Researcher: The target is a Cupin 2 conserved barrel domain protein from Nakamurella: MRMPIADEPAVPPPTGGRPFRRRTVRIAPGEARPYRPADWHDCLVVVESGEVLLELDSGARHTCRAGDILWLAGLPVRRLVNPGSVPVVIRTVRRR

The starting design is an 85-residue minibinder: MSKFRKLANEAKKEMKKKVEKGEKEAVEKEVQIENPFFALIAWEFDGKIYFRLYIKMPNGWTPIMDFNEDDLEEFVEWHDSIIKD

The two are predicted to dock like this:
Amino acid sequence: MRMPIADEPAVPPPTGGRPFRRRTVRIAPGEARPYRPADWHDCLVVVESGEVLLELDSGARHTCRAGDILWLAGLPVRRLVNPGSVPVVIRTVRRR
Amino acid sequence: MSKFRKLANEAKKEMKKKVEKGEKEAVEKEVQIENPFFALIAWEFDGKIYFRLYIKMPNGWTPIMDFNEDDLEEFVEWHDSIIKD
């Protein structure tokens, strides 16, 4: 897979003008959290520990494990579920 | 070394070599982390090196984040602090 090198280099990102915003999200064993697009759609998401199920609007489920990296924008996610016996810990990062 | 650290190191090293030679072509590197593929493009502008991170989506590569060198180091350190060996 090859990307075209056609990005616009004429307007570089501002140095130090857009600091990172980091969050930690915890989901207790057996709990679920409704998906709200505003909380997730512009973040890079890393599962730090545990396993989280992404339950889609269709009813489909996708398991995400520690170390997985997610980009949830545009996905029809209904909720995030912790079906396991340990806490799920998720770290996110975005530009402010 | 995390896969993002390796990706960042390779892109920086190659882009710096191109800058030393006066070459302007962007450097493109990619890595697979589990199911999503990531690509990092490096380029030079006004003597400084910048980066753009992409993720592979069903409809193509989607740009998700831009960095200068310090930003990229901060991002990779954050990711390294999360993952386990």

Where do they meet?

Modeller: The binder's strands and second helix cover target strands bearing F20, L44, V46, I69 and V93, along with R22 and R95. Target loops contribute I5, P9, P12 and W71. All structures and outcomes here are computed predictions about the interface, not measurements. Each round changes the template, meaning the best binder so far.

Researcher: What does I41V do to binding?

Modeller: Neutral, by prediction. Valine on the second strand meets target I5, where isoleucine has no stable contact, but brings no advantage. Ties leave the template unchanged.

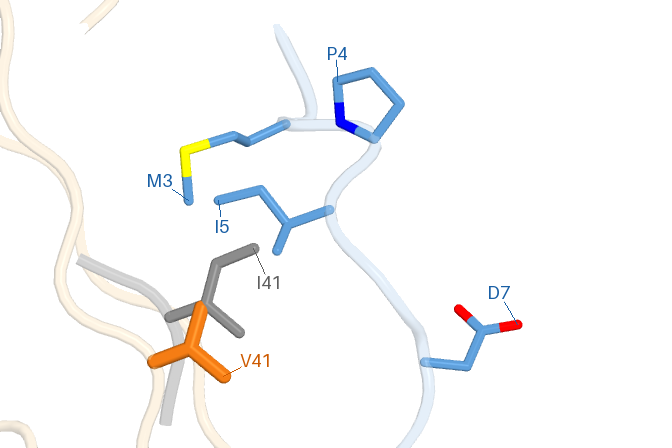
I41V near target M3, P4, I5 and D7, with the old side chain gray, the new orange and target residues blue. In every panel, a dashed line is a polar contact in that particular model; the text follows the consensus of the predictions, so the two can differ.

Researcher: Would F38N leave binding unaffected?

Modeller: No, predicted binding drops. This second-strand phenylalanine rests against target L44 and I69, while asparagine only grazes I69. A small polar amide probably covers that hydrophobic patch poorly.

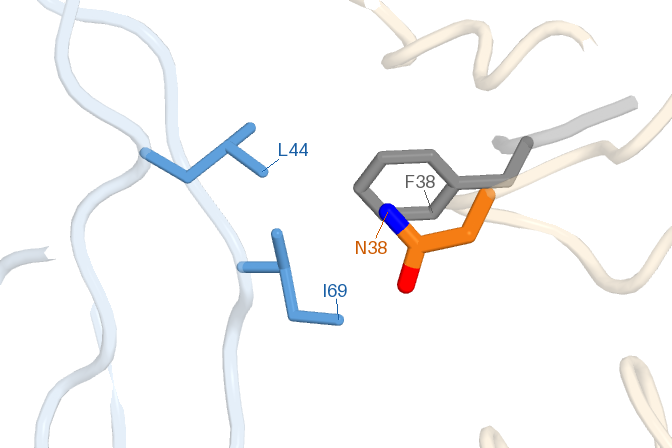
F38N beside target L44 and I69.

Researcher: True or false: I41R, I55F and F75L together boost affinity.

Modeller: False; modelled affinity stays level. Arginine only skims target residues I5 to E8. The third-strand phenylalanine still meets target W71, and the second-helix leucine keeps target F20, L44 and V93, so those hydrophobic pairings survive.

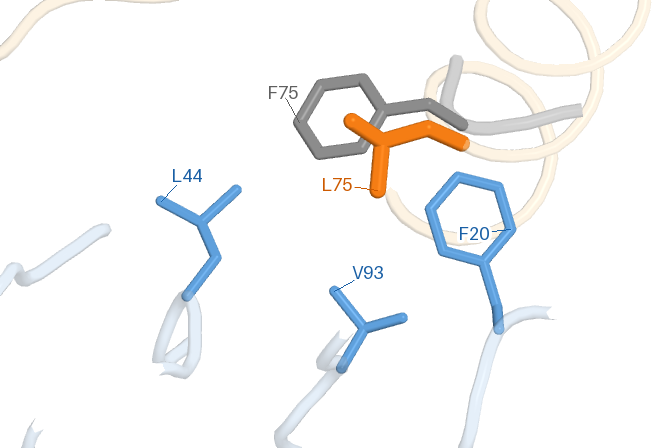
F75L beside target F20, L44 and V93.

Researcher: Would F45Y outcompete the template?

Modeller: Plausibly not; they are predicted to be evenly matched. Either ring on the second strand lies against target P12, and the hydroxyl apparently adds little.

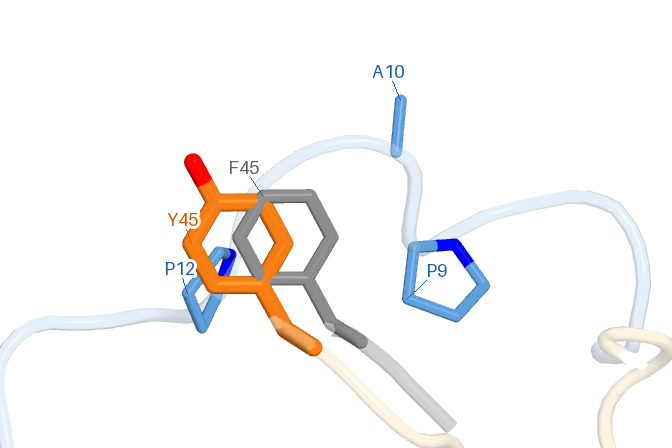
F45Y near target P9, A10 and P12.

Researcher: Does W78L lose affinity?

Modeller: Yes, the predicted loss is large. Tryptophan on the second helix spans target R22, V46, R91, T92 and V93. With leucine, the binder cannot be placed reliably, suggesting that the broad ring anchors it.

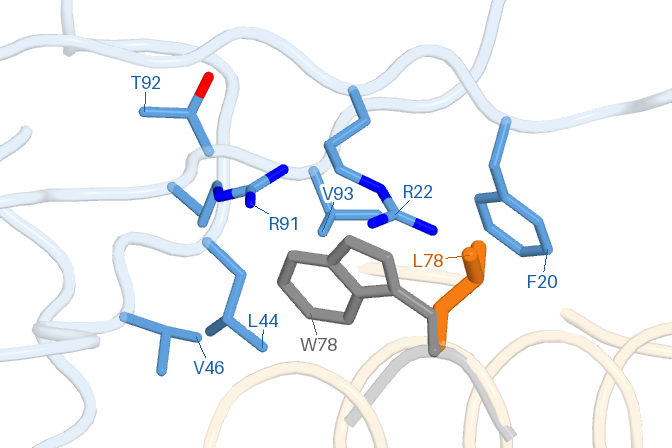
W78L among target R22, V46, R91, T92 and V93.

Researcher: What is the effect of N68P?

Modeller: Neutral, as modelled. This loop position trades target T15 for V11. The binder shifts, and its W43 hydrogen-bonds to the target's D7 backbone, without net benefit.

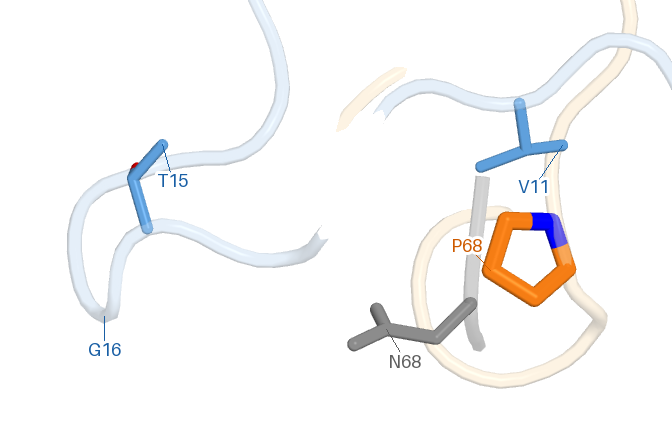
N68P near target V11, T15 and G16.

Researcher: Would E28D, I33M and F67R together leave binding unaffected?

Modeller: No, predicted binding falls sharply. In the template, first-strand E28 meets target M3 and I5, I33 meets target I69, and fourth-strand F67 meets target F20. The variant has no reliable placement. Putting a charge against F20 may hurt, but no change is isolated.

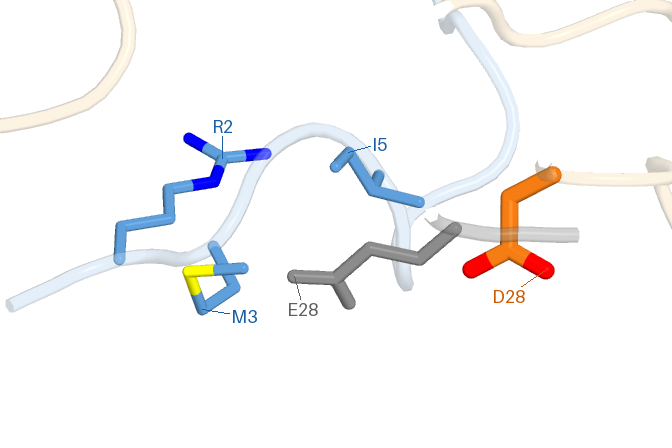
E28D near target R2, M3 and I5.

Researcher: True or false: F4M, E34R and D71E boost affinity.

Modeller: False; computed affinity holds level. Position 4, on the first helix, loses target I69. The loop arginine removes a like-charge pairing with target D68 and hydrogen-bonds to the target's G67 backbone. Glutamate on the second helix keeps the salt bridge to target R95. Gains and losses may cancel.

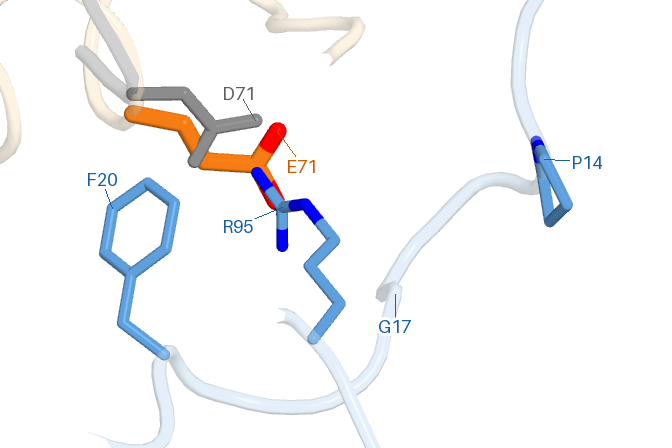
D71E near target F20 and R95.

Researcher: Would F4M and D71E with K56E outcompete the template?

Modeller: Plausibly not; the prediction is a tie. Third-strand E56 gains a salt bridge to target R2, and binder E71 adds a hydrogen bond to the target's G16 backbone. However, position 4 again loses target I69, and binder F38 loses target L44.

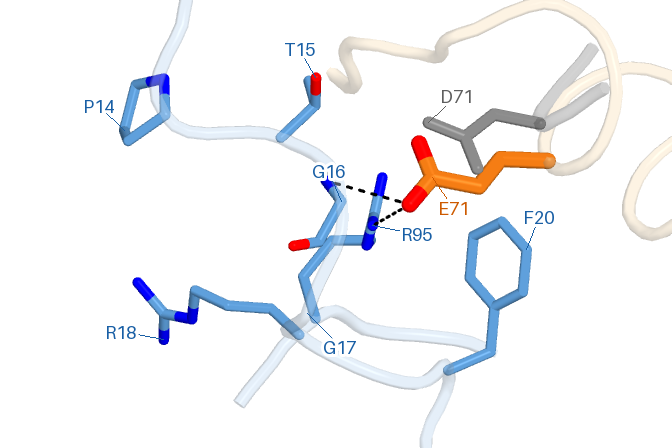
D71E near target G16, F20 and R95.

Researcher: Does N68D lose affinity?

Modeller: No, predicted affinity is preserved. The loop's contact with target T15 fades, so it seems to matter little.

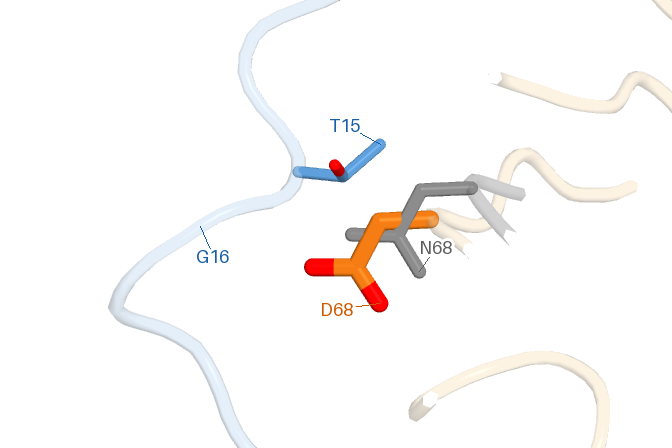
N68D near target T15 and G16.

Researcher: What is the effect of F4Y, F67Y and F75L together?

Modeller: Negative, by prediction. Binder Y4 loses target I69, Y67 only brushes target F20 and R95, and L75 keeps target F20 and V93 but loses L44. Thinner hydrophobic packing may be responsible, though this round cannot apportion blame.

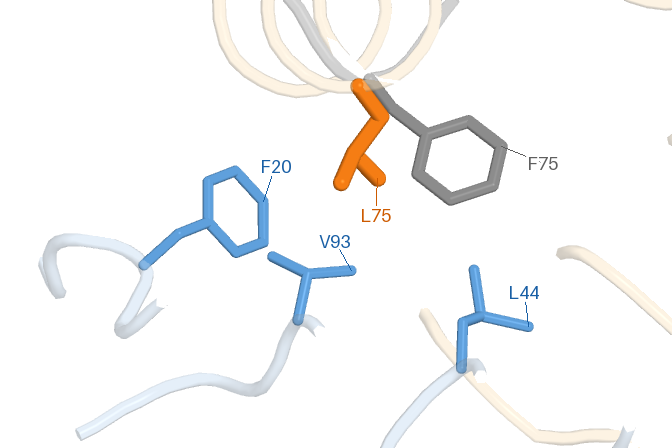
F75L with target F20, L44 and V93.

Researcher: Would Y54E leave binding unaffected?

Modeller: Yes, essentially, as modelled. The third-strand tyrosine only grazes target D7, and glutamate finds no stable partner, so little contact is given up.

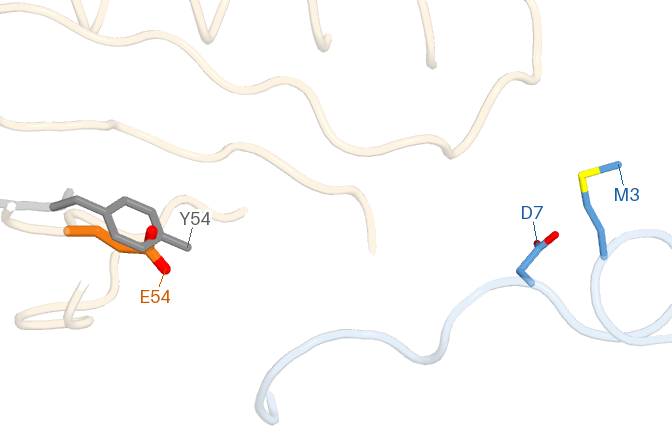
Y54E near target M3 and D7.

Researcher: True or false: F4Y alone boosts affinity.

Modeller: False; predicted affinity goes down. Tyrosine still meets target I69, while binder I33 loses it. That loss also occurs in neutral rounds, so the contacts don't explain the drop.

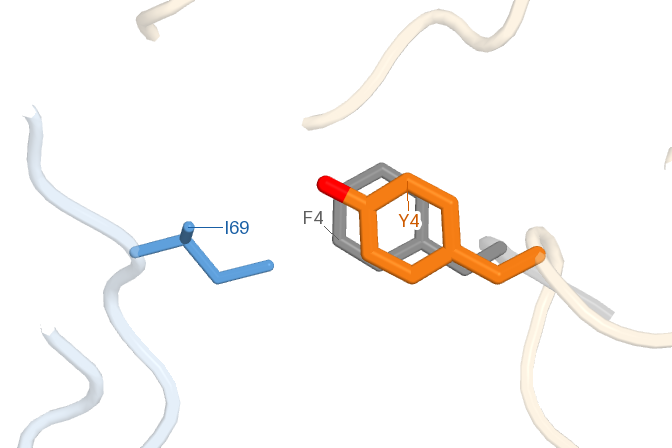
F4Y beside target I69.

Researcher: Would P36V outcompete the template?

Modeller: Yes, it is predicted to, and V36 joins the template. Both residues only brush target I69, while binder W61 gains target M1. Valine may suit the second strand better because proline lacks a backbone NH, but the local contacts show no clear cause.

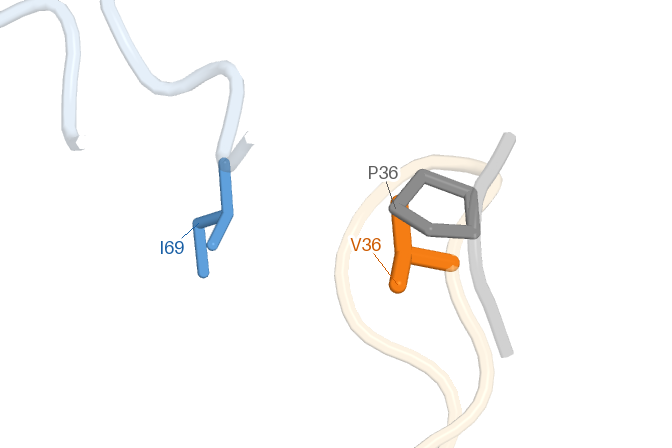
P36V beside target I69.

Researcher: Does adding I41V, A42I and W78F lose affinity?

Modeller: No, computed affinity is preserved, and the template stays. On the second strand, position 41 gives up target I5 and position 42 still has no stable contact. Binder F78 retains only target R22 and V93. Given leucine's result, an aromatic ring may be what matters, although the accompanying changes could compensate.

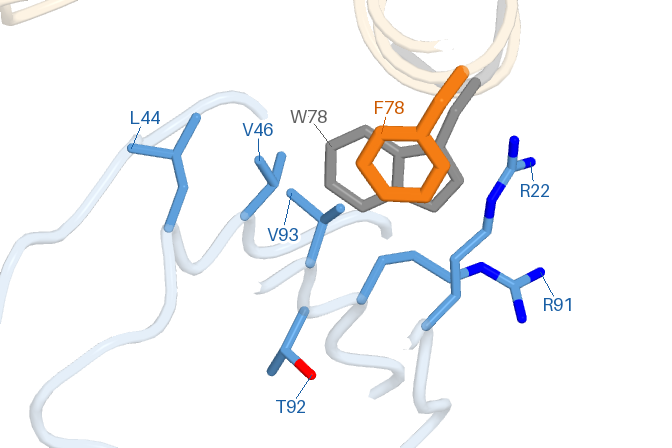
W78F among target R22, V46, R91, T92 and V93.

Researcher: What does N59D do?

Modeller: Neutral, by prediction. Neither loop residue holds a target contact, so the added charge probably goes unfelt.

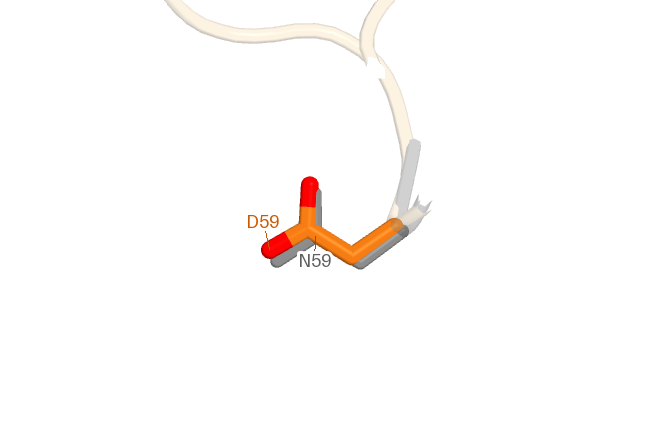
N59D, with no target residue close enough to draw.

Researcher: Would S2T, E30F and E34N leave binding unaffected?

Modeller: No, predicted binding rises, and all three enter the template. Position 2, in a loop, remains without a partner, while first-strand F30 gains target R2. Binder N34 removes the like charge near target D68 and hydrogen-bonds to the target's G67 backbone, and its neighbour N35 bonds to the target's I69 backbone. That loop looks better matched, but both bonds also appear in neutral variants, so no single change earns the credit.

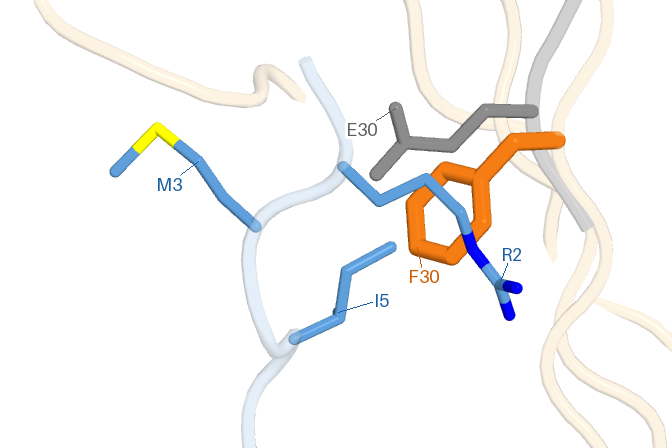
E30F near target R2, M3 and I5.

Researcher: True or false: H79F boosts affinity.

Modeller: True, predicted affinity goes up, and F79 is kept. In this template the second-helix histidine has no stable contact, whereas phenylalanine reaches target L44 and I69. A nonpolar ring probably covers that patch better, even though binder W78 loses target V46.

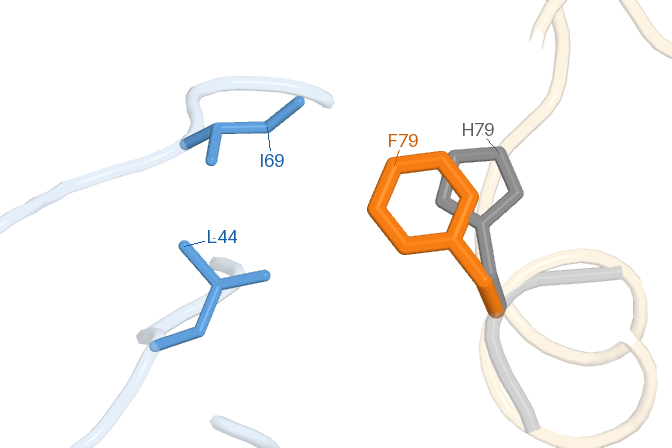
H79F beside target L44 and I69.

Researcher: Which design is best overall?

Modeller: The one carrying S2T, E30F, E34N, P36V and H79F: MTKFRKLANEAKKEMKKKVEKGEKEAVEKFVQINNVFFALIAWEFDGKIYFRLYIKMPNGWTPIMDFNEDDLEEFVEWFDSIIKD

It is predicted to be far better than the start, with a confidently modelled interface.

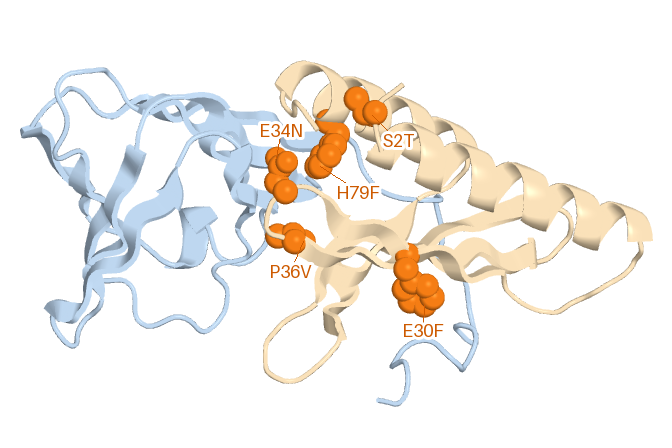
The final complex, with the target pale blue, the binder pale orange and side chains that differ from the start as orange spheres.

Researcher: What does this target want from a binder?

Modeller: The predictions favor hydrophobic, largely aromatic cover for its strands. Binder F38 and F79 share target L44 and I69, binder F67 and F75 meet target F20, and an aromatic ring at 78 lies across target R22 and V93. Binder D71 and E74 add salt bridges to target R95 and R22, though their worth is not isolated.

They also favor valine over proline at binder position 36 and, as a set, T2, F30 and an uncharged N34 that bonds to the target's backbone. Binder positions 41, 45, 54, 59 and 68 tolerate the single changes tried without gaining from them. The predictions argue against a small polar residue at 38, leucine at 78, tyrosine at 4, and the combinations that put arginine or tyrosine at 67.